User: How can a binder grip a site made largely of loops, where aromatic rings lie among many charged side chains? The target is Arabidopsis thaliana homoarginine-6-hydroxylase 2-ODD-C23.2.

Target: MVIYHRKVVFTYVRAKRFYHFLNIEMVTDFKSLLPVIDISPLLAKCDDFDMAEDAGVVEVVGKLDRACRDVGFFYVIGHGISDDLINKVKEMTHQFFELPYEEKLKIKITPTAGYRGYQRIGVNFTSGKQDMHEAIDCYREFKQGKHGDIGKVLEGPNQWPGNPQEYKDLMEKYIKLCTDLSRNILRGISLALGGSPYEFEGKMLRDPFWVMRIIGYPGVNQENVIGCGAHTDYGLLTLINQDDDKTALQVKNVDGDWIPAIPIPGSFICNIGDMLTILSNGVYQSTLHKVINNSPKYRVCVAFFYETNFEAEVEPLDIFKEKHPRKETSQVAKRVVYGQHLINKVLTTFANLVENS

Starting minibinder: SEELIKQAEWLLLEVRYLIFEARMLMEQGDLEEARRLLQEATELINKAQEIVDRALKLNPDSEEAKRLLEEVKKLIDRLEQLLEEIKN

Backbone model:
């Protein structure tokens, strides 16, 4: 296949040439490809009182609706976060993971550190199988006592690397931008579901908790090494910032096929989580995904998880029950208390970590 | 001051929701209910204005409080426009 480039209207044409290289047709949302969504029209109007009526917003909202009904994964471009910042996050993460093991252990995860910090390679498991990655776990910081006895487990500051020295400040800026971006995408998703822009900013959702996993996947000389086993995400929305040089993320489509999430430079990969499935009354389904490593190169992935309020009791929103009524067989009708589920996962993960030392 | 800013932000978010619902009611021809929601939004904006003014007294250099003051002005203008469109 001959690859060609036309700079003036290139974004669509470049993606089309790449998909033709993979023998994939771009004219429709082909089920073995993830949609690419330019959200800049949404961002330009997301604080406007009349955003729902803007033609550019309506077009983006339609693309979000199709993506979330189909695969539940999409690339986000036109997001307004600079390439410099996105790349610096990955570069500083590479620098930290390249440090000697003893230096990384200075910020190791402990109960007294609020279950925040570094985890070495080989201590995480998914479905009984070892995940070949190392990570830093970070959570939103909150005032002592804010979330009662359950939240006490996670009290305290994140353990940011001291080397590189600017790491904390960089990541806190990045988290702020990801929080704002996620909120704005969720305004588009709210419109896509037939609500107001603000349905995901109600009393139990407007002060969102967040989780960040900063993940390093060692290079491998073997095929099909499990970097992270198949799972769905808990929260509302995930933003993935990953290295561009190899495809490792795989996504399960509606036909049950695993498709590659090929990195697109300058984009985020965005997916919906379990809480969004519940809140949407099951209209949007969270998607199984995994990381399979075939590359000899070290690979970084920084995953930002936009969640509910810590104390939220999550159930289908009334407006979406009304607009998207369901048959009586739905498992989504269960009420979920987000903070309790998070703490149970944190404690279980740490117990497994200690057992595997 | 940080608590006051968060309080004002949440009030203004509720105002935005009330404006959206009122516009939907206006399109459906339910002007009496739309007016009621816009009057409720006006009360919340006035409360948010007072909170923002208090935040500015505590920290006159707060960029966030200045931003919220500008948002309040925009919302007041929007509400006045919508109430005029109802005209009854």
């Amino acid at each position: 296949m001959v690859i060609y480039h036309r700079k003036v209207v290139f974004t669509y044409v470049r993606a089309k040439r790449f998909y033709h290289f993979l023998n994939i047709e771009m004219v429709t949302d082909f089920k073995s490809l993830l949609p690419v969504i330019d959200i800049s029209p949404l961002l330009a109007k997301c604080d406007d009182f009349d955003m729902a009526e803007d033609a550019g917003v309506v077009e983006v909202v339609g693309k979000l609706d199709r993506a979330c009904r189909d695969v539940g994964f999409f690339y986000v471009i036109g997001h307004g976060i600079s390439d410099d910042l996105i790349n610096k996050v990955k570069e500083m993460t590479h620098q930290f993971f390249e440090l000697p093991y003893e230096e990384k252990l200075k910020i190791k995860i402990t109960p007294t550190a609020g279950y925040r910090g570094y985890q070495r390679i080989g201590v995480n498991f998914t479905s009984g199988k070892q995940d070949m990655h190392e990570a830093i776990d970070c959570y939103r910081e909150f005032k002592q006592g804010k979330h009662g006895d359950i939240g006490k487990v996670l009290e305290g500051p994140n353990q940011w690397p001291g080397n590189p020295q600017e790491y904390k400040d960089l990541m806190e800026k990045y988290i702020k931008l990801c929080t704002d971006l996620s909120r704005n995408i969720l305004r588009g998703i709210s419109l896509a579901l037939g609500g107001s822009p603000y349905e995901f900013e109600g009393k139990m959702l407007r002060d969102p908790f967040w989780v960040m996993r900063i993940i390093g996947y060692p290079g491998v000389n073997q095929e099909n090494v499990i970097g992270c086993g198949a799972h769905t995400d808990y929260g509302l929305l995930t933003l993935i910032n990953q290295d561009d040089d190899k495809t490792a993320l795989q996504v399960k489509n509606v036909d049950g096929d695993w498709i590659p999430a090929i990195p697109i430079p300058g984009s985020f990969i965005c997916n919906i989580g379990d809480m969004l499935t519940i809140l949407s009354n099951g209209v949007y389904q969270s998607t199984l995904h995994k990381v399979i490593n075939n590359s000899p190169k070290y690979r970084v992935c920084v995953a930002f998880f936009y969640e509910t309020n810590f104390e939220a009791e999550v159930e289908p929103l009334d407006i979406f029950k009304e607009k998207h009524p369901r048959k009586e067989t739905s498992q989504v009708a269960k009420r979920v208390v987000y903070g309790q589920h998070l703490i149970n996962k944190v404690l279980t993960t740490f117990a497994n970590l200690v057992e595997n030392s | 001051s940080e608590e006051l800013i968060k309080q004002a932000e949440w009030l203004l978010l509720e105002v935005r929701y009330l404006i959206f619902e009122a516009r939907m009611l206006m399109e459906q021809g339910d002007l009496e209910e739309a007016r009621r929601l816009l009057q409720e939004a006006t009360e919340l904006i006035n409360k948010a204005q007072e909170i923002v003014d208090r935040a500015l007294k505590l920290n006159p250099d707060s960029e966030e409080a200045k931003r919220l003051l500008e948002e309040v002005k925009k919302l007041i203008d929007r509400l006045e426009q919508l109430l005029e469109e109802i005209k009854n």

Model: It has to cover the rings while accommodating the charges. The binder's first helix lies across target Phe49 and the loop from Ser196 to Asp207, while its third helix also meets Phe49. All structures and outcomes here are computed, with none measured experimentally.

User: Does K6R with R16K hurt binding?

Model: Yes, predicted binding weakens, so neither stays. Binder Arg16 hydrogen-bonds to the target's Asp47 backbone and rests against Phe49 and Tyr198; lysine keeps only Tyr198. That may explain the loss, though position 6 also changes, remaining positive near target Arg140 and Lys146.

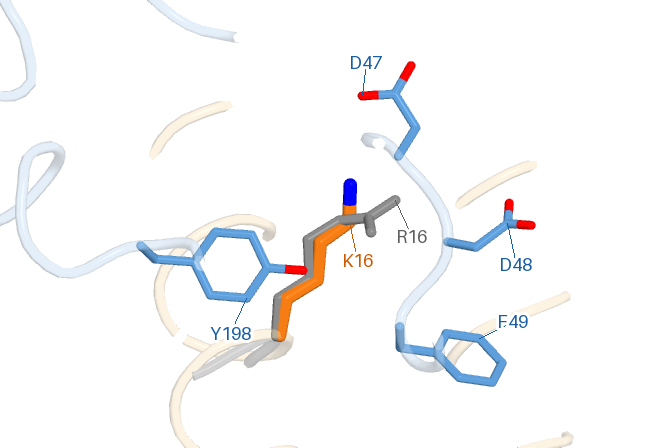
R16K, with the old side chain gray, the new one orange, and target Asp47, Phe49 and Tyr198 blue. Throughout, dashed lines are the polar contacts of just the one model drawn; the description keeps to bonds found in a majority of the models.

User: Predict the consequence of I19L and E21Y for target engagement.

Model: Probably far stronger engagement, and both carry forward. Binder Glu21 sits near the similarly negative target Glu199. Tyrosine instead hydrogen-bonds to Glu199 and the Ser196 backbone, taking over binder Tyr17's packing against that serine. Position 19 has no steady contact either way, so tyrosine plausibly matters more, though it is not isolated.

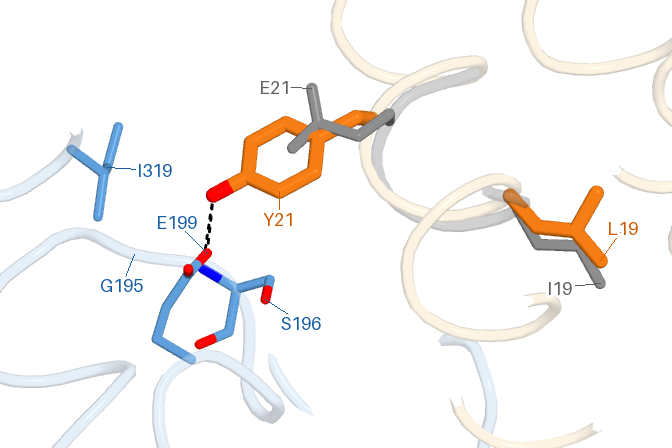
E21Y and I19L, with target Ser196, Glu199 and Ile319.

User: Which way do R16K, L19F and Y21E shift affinity?

Model: Downward; affinity likely drops sharply, and none is kept. Glutamate gives up the binder tyrosine's bonds to target Ser196 and Glu199, while lysine loses Asp47, Phe49 and a hydrogen bond to Tyr198. Binder Phe19 finds no steady partner. Weakening both patches together probably explains the large drop.

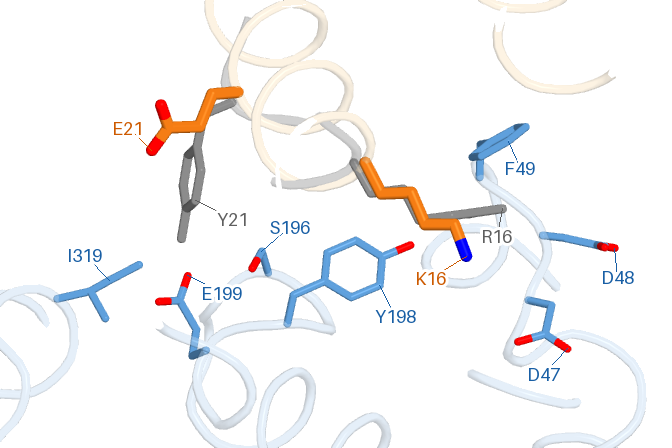
R16K and Y21E, with target Asp47, Phe49, Ser196 and Glu199.

User: Do R16K and K74R make a better or a worse binder?

Model: A worse one, as modelled, so both are dropped. Binder Lys16 again loses target Asp47 and Phe49, and sits near positive Arg187. Position 74, on the binder's third helix, only grazes Phe49 with either side chain.

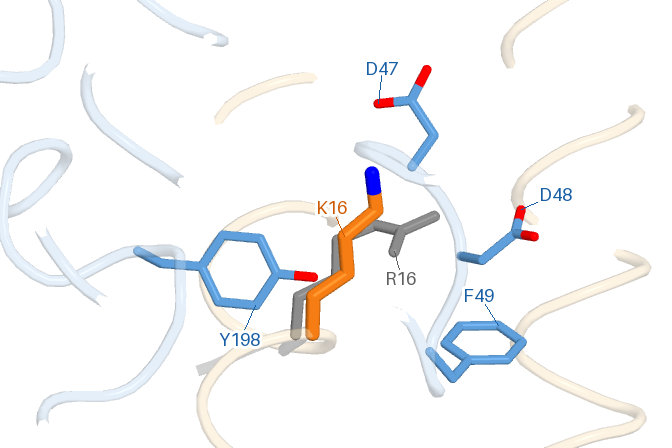
R16K, with target Asp47, Phe49 and Tyr198.

User: Say we introduce E14D. Gain, loss, or no real change?

Model: A slight predicted gain, giving the best design so far. Binder Glu14 has no steady partner, whereas aspartate forms a salt bridge with target Arg206. The shorter side chain apparently positions the same charge better.

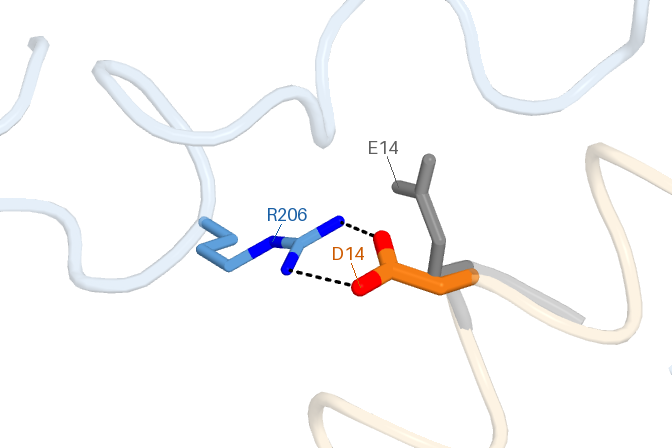
E14D, with target Arg206.

User: Should the combination of E9D, R16K and L75A be avoided?

Model: Not necessarily; it is predicted to be neutral, though it is not adopted. Binder Lys16 loses the bond to target Asp47 but here keeps Phe49, which binder Ala75 only brushes where leucine packed. Position 9 stays unengaged.

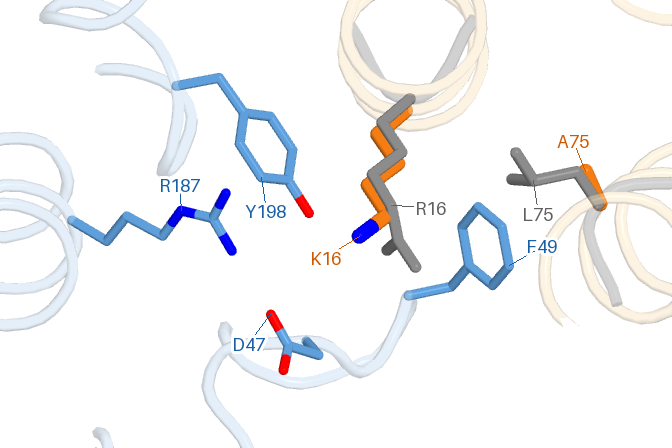
R16K and L75A, with target Asp47, Phe49, Arg187 and Tyr198.

User: Do D14W and Y21K hurt binding?

Model: Yes, predicted binding falls steeply, and both are discarded. They remove the aspartate that pairs with target Arg206 and the tyrosine that meets Ser196, Glu199 and Ile319. This design cannot be placed reliably on the target, so its new contacts are unknown.

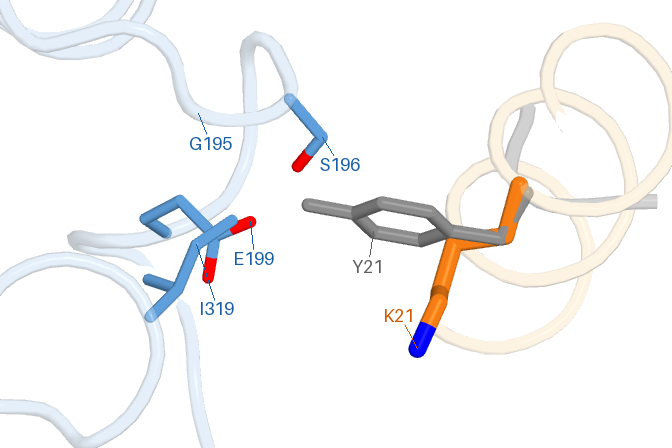
Y21K, with target Ser196, Glu199 and Ile319.

User: What do E9D and L13V mean for target engagement?

Model: Probably weaker engagement, so neither is retained. Binder Leu13 touches target Tyr198, Glu201 and Arg206; the shorter valine misses Arg206. Yet binder Asp9 gains a salt bridge to target Arg183, and binder Trp10 bonds to the Arg206 backbone. The contacts do not clearly explain the decline.

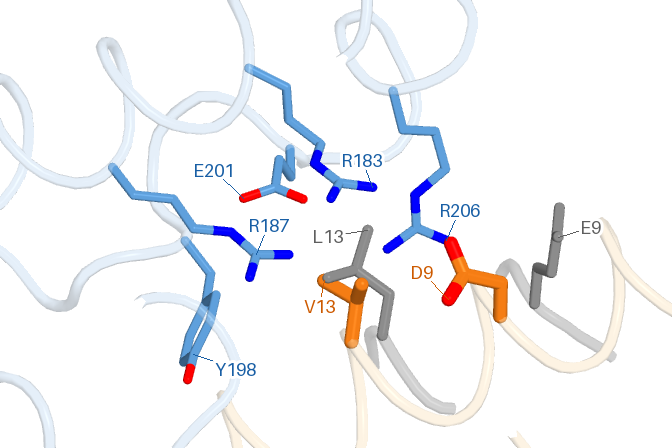
L13V and E9D, with target Arg183, Tyr198, Glu201 and Arg206.

User: Predict the direction in which R16K and L75A shift affinity.

Model: Neither direction; affinity is likely about unchanged, and the best design so far stands. Binder Lys16 again holds target Phe49 and Tyr198 without the Asp47 bond, while alanine hardly reaches Phe49. Omitting E9D from the earlier trio makes little difference.

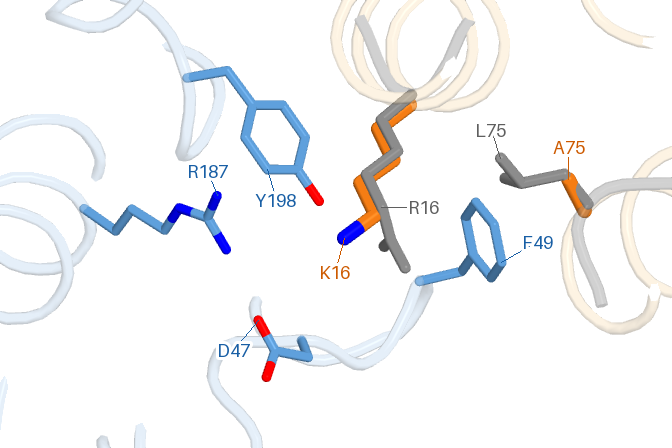
R16K and L75A, with target Asp47, Phe49 and Tyr198.

User: Do L13V, R16K and L75A together make a better or a worse binder?

Model: A slightly better one, by prediction, and all three carry forward. Valine lets go of target Arg206 and alanine mostly leaves Phe49, but binder Lys16 now keeps the Asp47 backbone bond, and binder Trp10 gains one to Arg206. Only L13V separates this from the previous design, suggesting that valine helps in this setting.

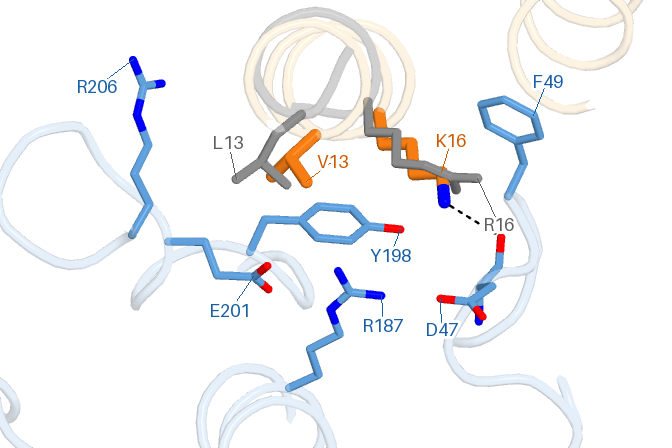
R16K and L13V, with target Asp47, Phe49, Tyr198 and Arg206.

User: Say we add Y17N. Gain, loss, or no real change?

Model: No real change is expected, so binder Tyr17 stays. Asparagine still touches target Tyr198 and adds a hydrogen bond to Ser196, while binder Trp10 loses its backbone bond. These changes may cancel.

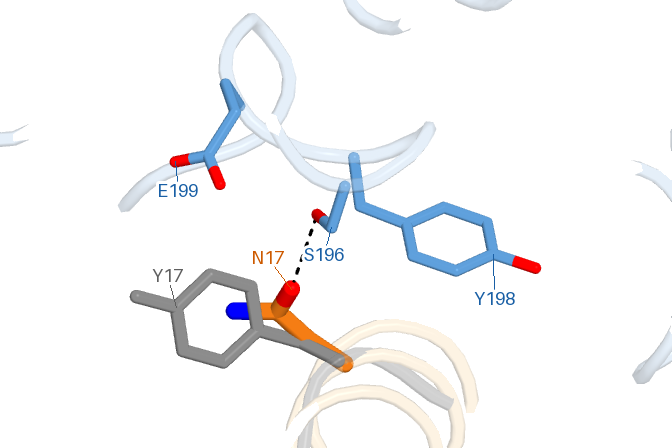
Y17N, with target Ser196, Tyr198 and Glu199.

User: Should E9D with L19I be avoided?

Model: Not necessarily; the pair is computed to be neutral, and is left out. Binder Leu19 by now lies against target Phe49, as does isoleucine. Binder Asp9 pairs with target Arg183 and binder Ala75 settles against Phe49, without evident benefit.

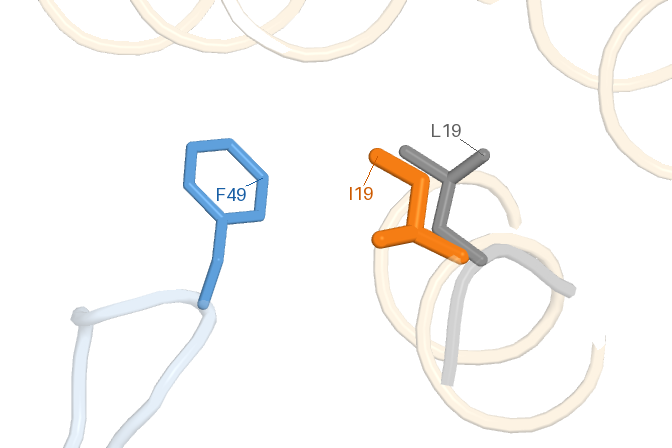
L19I, with target Phe49.

User: Do E9D, V13L and L19I hurt binding?

Model: Yes, slightly, in the prediction, so none stays. Binder Leu13 regains target Arg206, but binder Trp10 loses its bond there. Binder Asp9 has no steady partner, and Ile19 keeps target Phe49. Only V13L differs from the previous design, again favoring valine in this background.

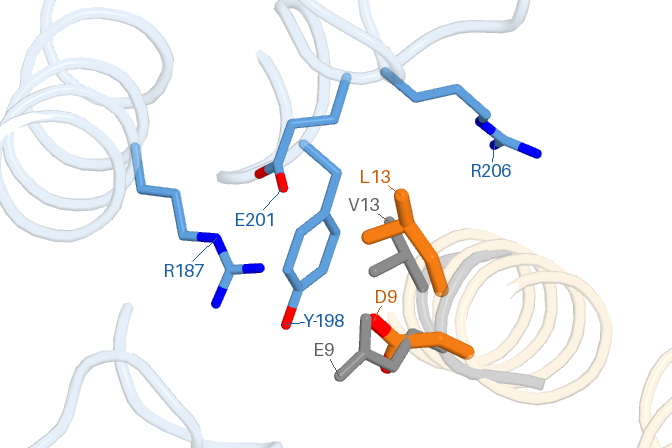
V13L and E9D, with target Tyr198, Glu201 and Arg206.

User: Predict the consequence of V13L, D14E and K74L for engagement.

Model: Probably weaker engagement, and none is adopted. Binder Glu14 and Trp10 lack the earlier bonds to target Arg206. Binder Tyr17 loses target Tyr198, and binder Arg23 its bridge to target Asp50. Neither leucine adds contacts, and no single replacement can be blamed.

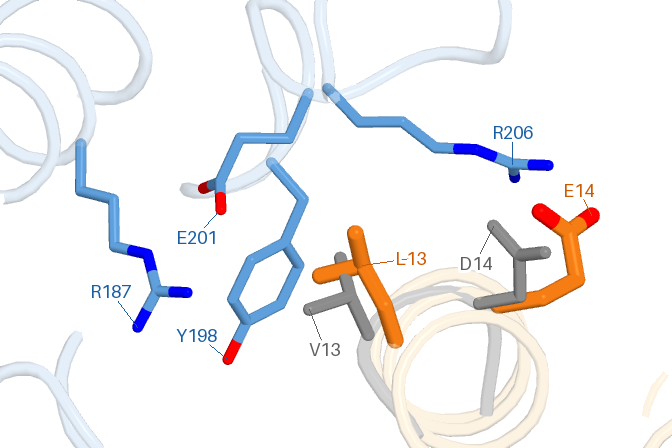
V13L and D14E, with target Tyr198, Glu201 and Arg206.

User: Which design is best overall, and what does this target want?

Model: The design carrying L13V, E14D, R16K, I19L, E21Y and L75A, which is predicted to bind far better than the start.

Its sequence: SEELIKQAEWLLVDVKYLLFYARMLMEQGDLEEARRLLQEATELINKAQEIVDRALKLNPDSEEAKRLLEEVKKAIDRLEQLLEEIKN

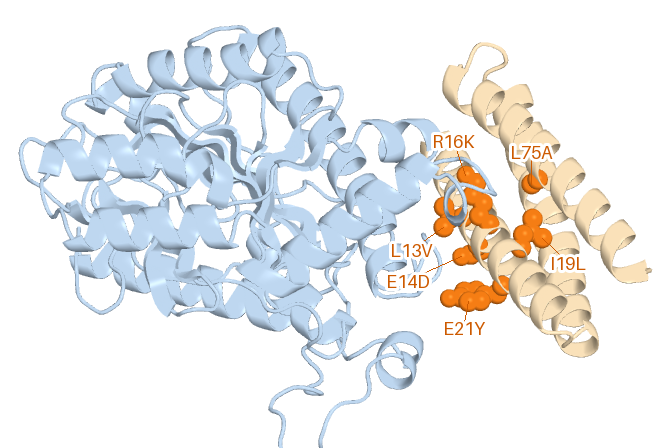
The final complex, with the target pale blue, the binder pale orange and changed side chains as orange spheres.

The predictions favor an interface carried by the binder's first helix. Tyrosine at 21 offers packing and hydrogen bonds around target Ser196 and Glu199; every large shift involves this position, though always alongside other replacements. A short acid at 14 suits target Arg206.

At binder position 16, they favor a long basic side chain reaching target Phe49 and Tyr198, ideally bonding to Asp47. Lysine reaches Phe49 only in designs with Ala75, and valine at 13 helps only alongside both. Binder Trp10 and Phe20 supply aromatic packing, and Arg23 and Arg78 salt bridges, but none is varied.

They disfavor designs that put a charge at 21, give up the salt bridge at 14, or let position 16 slip off target Phe49.